Designing a nanobody against the flagellar export chaperone FliS

Target, FliS from Caldimicrobium sp.: MVRPQPRYLEKEVLSANPAAHVVLLYNRAIALLKQILMAESEEDEVKRVKIRAEAFSKVVDILNYLKACLNFEKGGEIAKNLNEIYEVLIEELIRASIRWDEKPVRDSIEILEKLRDAFYAIGRA

Starting nanobody, numbered sequentially along the chain: QVQLQESGGGSVQAGGSLKLSCAASGRPLIITAMGWFRQAPGQDREFVATIRIGGRTNYADSVKGRFTISRDNAKNTGYLQMNSLKPEDTAVYYCAAADVKLGLGLGEFDYWGQGTQVTVSS

All structures and binding effects described here are computed predictions, and none has been measured.

Problem: What happens when the binder's isoleucine 53 goes to asparagine, arginine 56 to tyrosine and glycine 105 to leucine?

Solution: Predicted binding is greatly reduced, with no reliable placement on the target. Ile53 had rested against target Glu84, Ile85 and Val88, and Arg56 had formed salt bridges with target Glu77 and Glu84. Losing a hydrophobic contact and a complementary charge probably hurts, though the three changes cannot be separated.

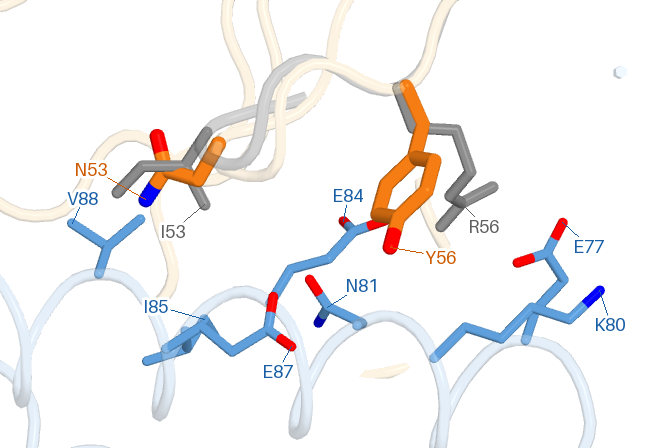
Arginine 56 to tyrosine and isoleucine 53 to asparagine, overlaid on the earlier pose near target Glu77, Glu84 and Val88, with old side chains gray, new ones orange and target residues blue. The close-ups each come from a single predicted structure, whose polar contacts are dashed; some don't hold up in repeat predictions, and the text doesn't count them.

Problem: How does changing binder glycine 103 to tryptophan affect the design?

Solution: The modelled interaction gets much weaker, and the binder's position becomes uncertain. Gly103, in CDR3, only grazed target Ile78. The loop may lack room for a large ring, or need glycine's flexibility.

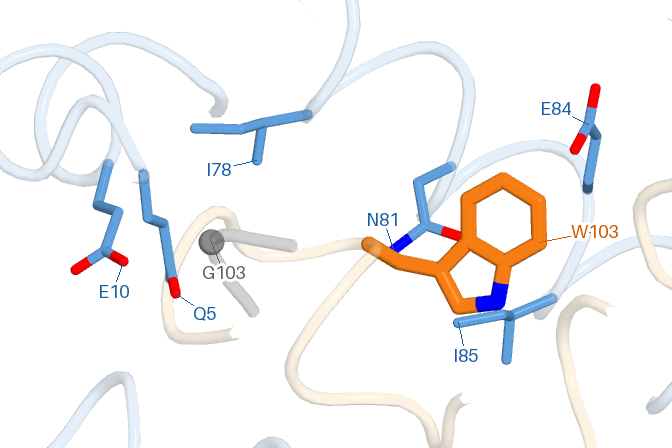
Glycine 103 to tryptophan, overlaid on the earlier pose near target Ile78 and Asn81.

Problem: What follows from changing binder proline 28 to isoleucine, leucine 29 to serine and glycine 54 to arginine?

Solution: There is a large predicted gain, and all three changes are carried forward. Gly54 hardly reached the target, whereas Arg54 lies against target Glu84 and Val88 and forms salt bridges with Glu87 and Glu91. Ser29 newly meets target Asp107 and Glu110, while Ile28 has no stable contact. The binder shifts, and its Leu102 loses several hydrophobic contacts. Pairing arginine with an acidic patch plausibly helps, but its share is not isolated.

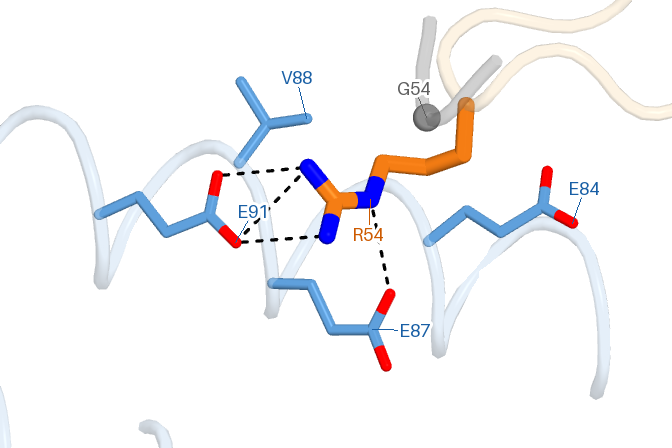
Glycine 54 to arginine, with target Glu84, Glu87, Val88 and Glu91.

Problem: What is the effect of changing binder aspartate 99 to glutamate?

Solution: It is predicted to impair binding severely. The salt bridge with target Lys114 survives, but close packing against that lysine goes, as does binder Ile53's contact with target Glu84. Keeping the charge is not enough, and the contacts hardly explain so large a loss.

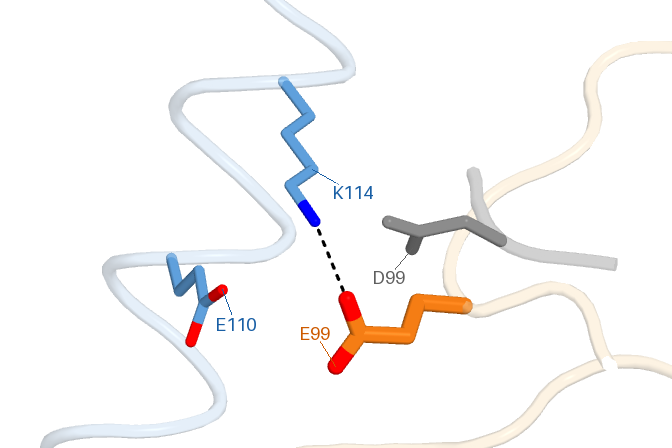
Aspartate 99 to glutamate, with target Glu110 and Lys114.

Problem: How does the design fare with binder leucine 106 changed to phenylalanine?

Solution: Predicted binding is about unchanged, and leucine stays. Leu106 lay against target Asn81, while the ring merely brushes target Ile78. As the binder shifts, its Leu104 reaches target Leu115, perhaps compensating.

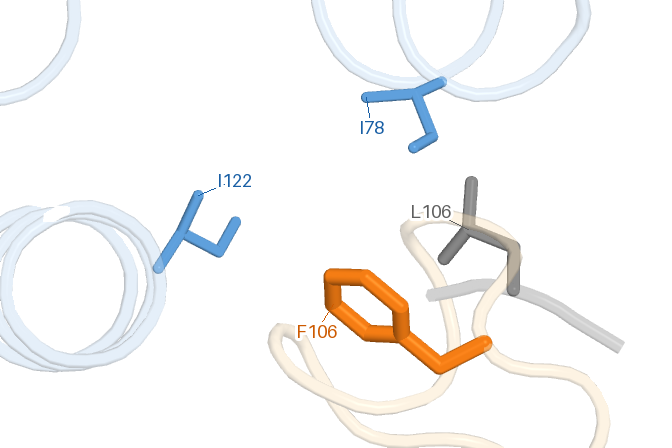
Leucine 106 to phenylalanine, with the old binder overlaid on the new pose near target Ile78 and Ile122.

Problem: What comes of changing binder isoleucine 28 to asparagine and isoleucine 30 to leucine?

Solution: The modelled interaction gets weaker. Leu30 rests on target Ile111 as isoleucine did, Asn28 only skims target Glu110, and the binder shifts. These contacts offer no clear cause.

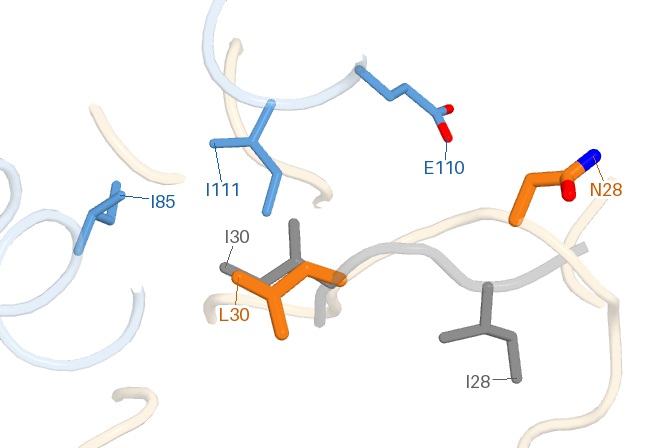
Isoleucine 30 to leucine and isoleucine 28 to asparagine, with target Glu110 and Ile111.

Problem: What does changing binder lysine 101 to tyrosine do?

Solution: Predicted binding is improved, and the change is kept. Lysine scarcely met target Ala118, but tyrosine packs against it and hydrogen bonds to its backbone. A ring tipped with a hydroxyl can do both, which probably explains the benefit.

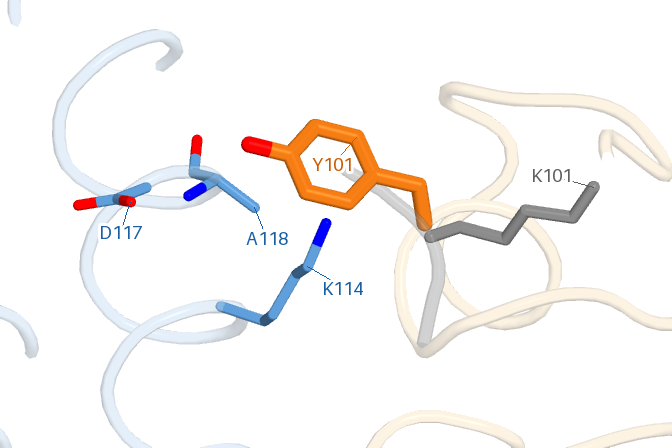
Lysine 101 to tyrosine, with target Lys114, Asp117 and Ala118.

Problem: What if binder arginine 27 goes to phenylalanine and serine 29 to glycine?

Solution: The pair is predicted to be very damaging. Arg27's salt bridge and Ser29's hydrogen bond, both to target Glu110, disappear. Removing arginine also ends a like-charge approach to target Lys114, but this seems to matter less than giving Glu110 polar partners.

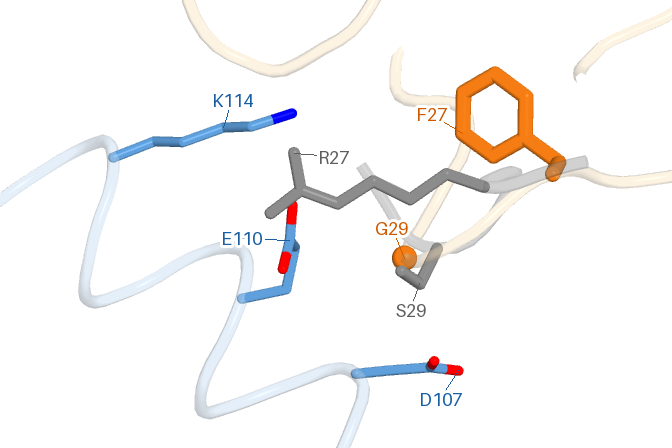
Serine 29 to glycine and arginine 27 to phenylalanine, with target Asp107, Glu110 and Lys114.

Problem: What results from changing binder arginine 27 to glutamine and arginine 56 to methionine?

Solution: Predicted binding is sharply reduced, and no dependable pose emerges. Arg27 had paired with target Glu110, and Arg56 with target Glu77 and Glu84 while hydrogen bonding to Asn81. Neutral replacements cannot form salt bridges, a likely cause, though neither change is tested alone.

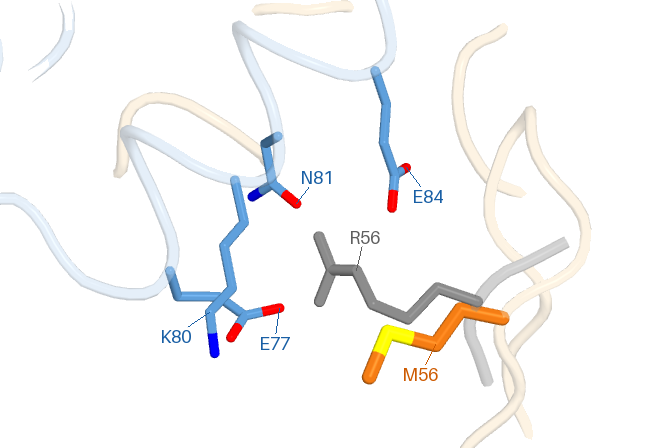
Arginine 56 to methionine, with target Glu77, Lys80, Asn81 and Glu84.

Problem: How does the binder respond to changing serine 29 to proline and asparagine 58 to serine?

Solution: The result is a large predicted loss. Proline cannot donate serine's hydrogen bond to target Glu110, and the contact with target Asp107 fades. Binder position 58 has no lasting contact either way, so suspicion falls on proline, without proof.

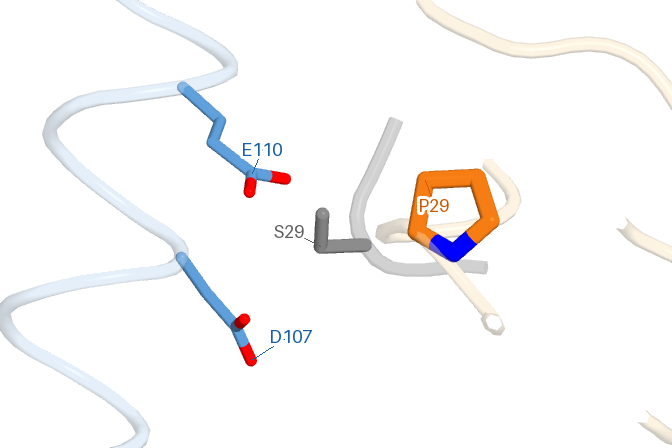
Serine 29 to proline, with target Asp107 and Glu110.

Problem: What happens with binder aspartate 99 changed to asparagine, valine 100 to isoleucine and glycine 105 to serine?

Solution: The modelled interaction gets far weaker. Asn99 trades the salt bridge with target Lys114 for a hydrogen bond. Ile100 keeps valine's contacts and adds target Ile111, while Ser105 loses glycine's faint contacts. The binder shifts, and no single change can be blamed.

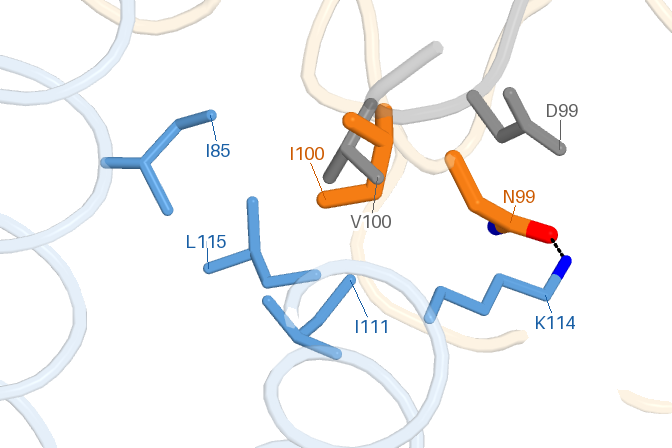
Valine 100 to isoleucine and aspartate 99 to asparagine, with target Ile85, Ile111, Lys114 and Leu115.

Problem: What is the outcome of changing binder isoleucine 53 to tyrosine, aspartate 99 to tyrosine and leucine 104 to valine?

Solution: This design is predicted to impair binding. Tyr53 hydrogen bonds to target Glu92 but leaves Glu84 and Ile85. Tyr99 leaves target Lys114 for Asp107, Glu110 and Ile111, and Val104 moves from target Leu82 and Phe119 to Tyr8 and Ile78. Binder Arg27 also loses its salt bridge in the shifted pose. The new contacts apparently fail to replace the old.

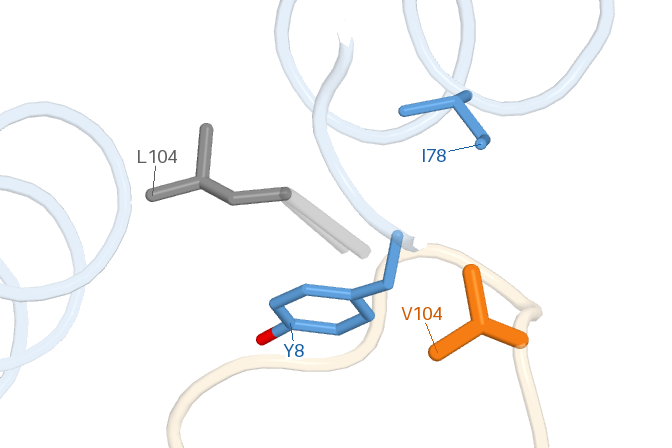
Leucine 104 to valine, with the old binder overlaid on the new pose near target Tyr8 and Ile78.

Problem: What does changing binder glutamate 108 to aspartate do?

Solution: It is predicted to be tolerated, without a gain, so glutamate stays. Glu108 only brushed target Met1 and aspartate makes no stable contact, suggesting a peripheral position.

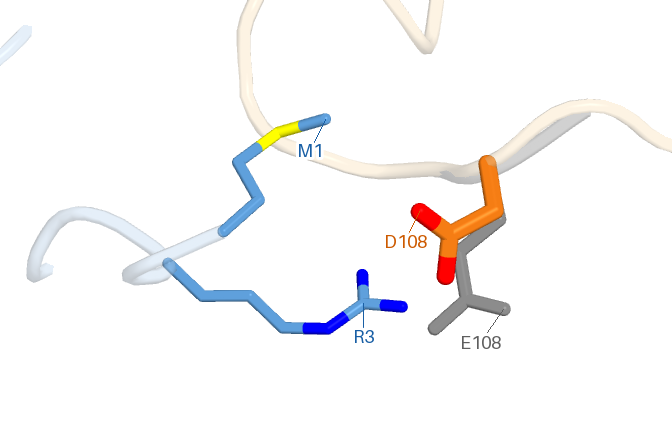
Glutamate 108 to aspartate, with target Met1 and Arg3.

Problem: What follows when binder aspartate 99 goes to leucine and leucine 106 to proline?

Solution: The modelled interaction gets stronger, and both changes are carried forward. Leu99 gives up the salt bridge but packs against target Glu110 and Lys114, presumably along their carbon stems. Pro106 loses leucine's contact with target Ile122. The binder shifts, and its Ile28 backbone hydrogen bonds to target Lys103. Position 99 evidently can do without a charge here, though either change could drive the gain.

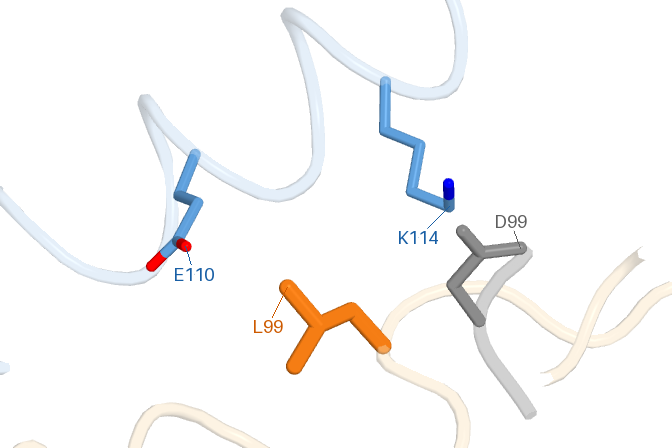
Aspartate 99 to leucine, with target Glu110 and Lys114.

Problem: What if binder isoleucine 28 goes to lysine?

Solution: Predicted binding is essentially unchanged, and isoleucine stays. Hydrogen bonds from this backbone to target Lys103 and from binder Ser29 to target Glu110 are lost. Binder Ile30 gains a backbone hydrogen bond to target Asp107, which may help offset them.

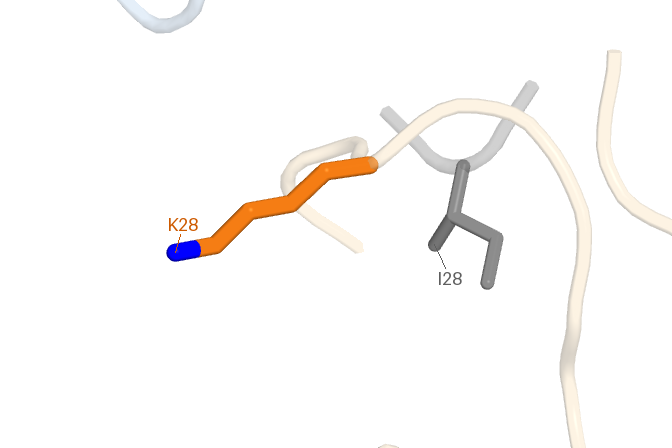
Isoleucine 28 to lysine, with no target residue near enough to draw.

Problem: How does the design fare with binder isoleucine 28 changed to glutamate, serine 29 to tyrosine and tyrosine 111 to threonine?

Solution: There is a heavy predicted loss. Glu28 touches target Lys103 without the backbone hydrogen bond, Tyr29 loses serine's bond to target Glu110, and Thr111 drops a faint contact there. Binder Arg52 also switches its salt bridge from target Glu84 to Glu77. The result is consistent with serine suiting position 29, but does not isolate it.

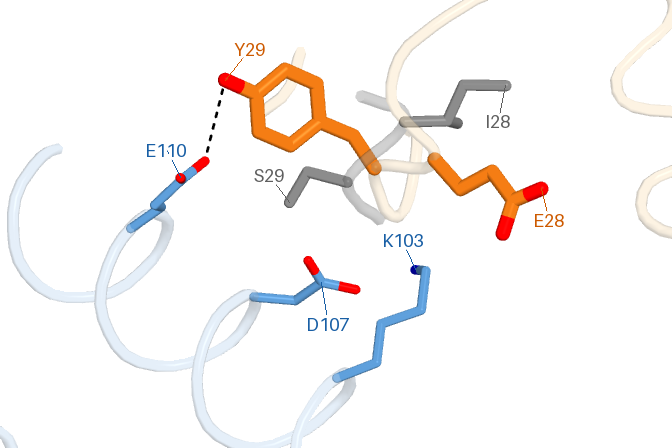
Serine 29 to tyrosine and isoleucine 28 to glutamate, with target Lys103, Asp107 and Glu110.

Problem: What comes of changing binder threonine 32 to lysine?

Solution: Predicted binding stays level with the best design so far, and threonine remains. Lysine leaves target Ile85 for Val88, Ile111 and a salt bridge with Glu92. Binder Ile28 and Ser29 lose their hydrogen bonds, perhaps cancelling the benefit.

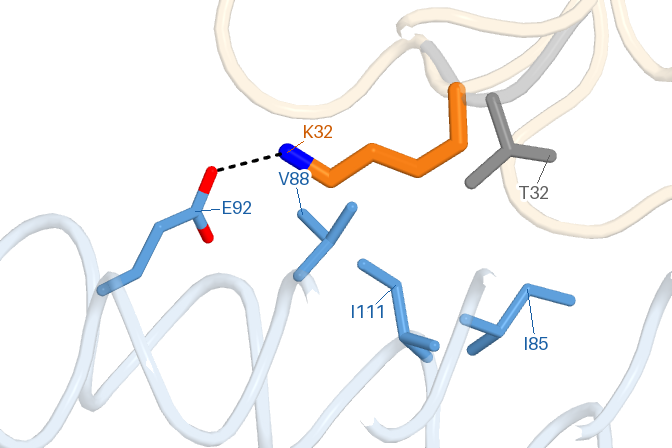
Threonine 32 to lysine, with target Ile85, Val88, Glu92 and Ile111.

The best design overall carries Ile28, Ser29, Arg54, Leu99, Tyr101 and Pro106. Its modelled interface is confident, and predicted binding is greatly improved over the start.

Final nanobody: QVQLQESGGGSVQAGGSLKLSCAASGRISIITAMGWFRQAPGQDREFVATIRIRGRTNYADSVKGRFTISRDNAKNTGYLQMNSLKPEDTAVYYCAAALVYLGLGPGEFDYWGQGTQVTVSS

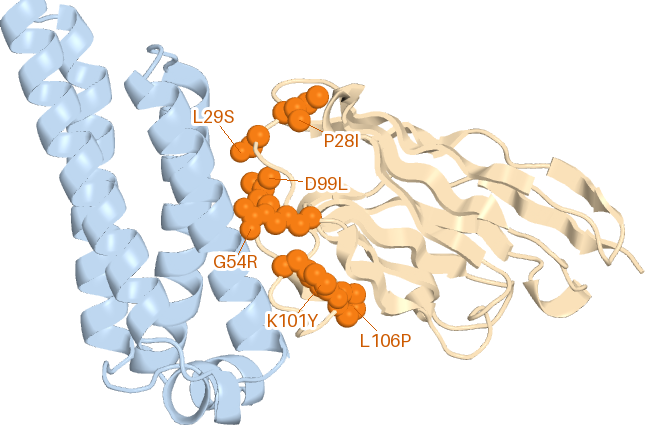
The final complex, with the target pale blue, the binder pale orange and side chains that differ from the start as orange spheres.

The predictions favor positive charge facing the target's acidic helical surface: binder Arg52 and Arg56 at target Glu84, Arg56 also at Glu77, and Arg54 at Glu87 and Glu91. Target Glu110 is well served by binder Arg27 and a small hydrogen bond donor, Ser29, while binder Asp110 pairs with target Lys114.

They also favor aliphatic side chains at binder positions 30, 53, 99, 100, 102 and 104, covering target Ile78, Leu82, Val88, Ile111, Leu115 and the stem of Lys114. Tyrosine is preferred over lysine at binder position 101, although its Ala118 contact is not evident in the final model.

The predictions argue against tryptophan at binder position 103 and glutamate at 99. With less certainty, because those changes came in groups, they also discourage neutralizing binder Arg27 or Arg56, or replacing Ser29 or Ile53.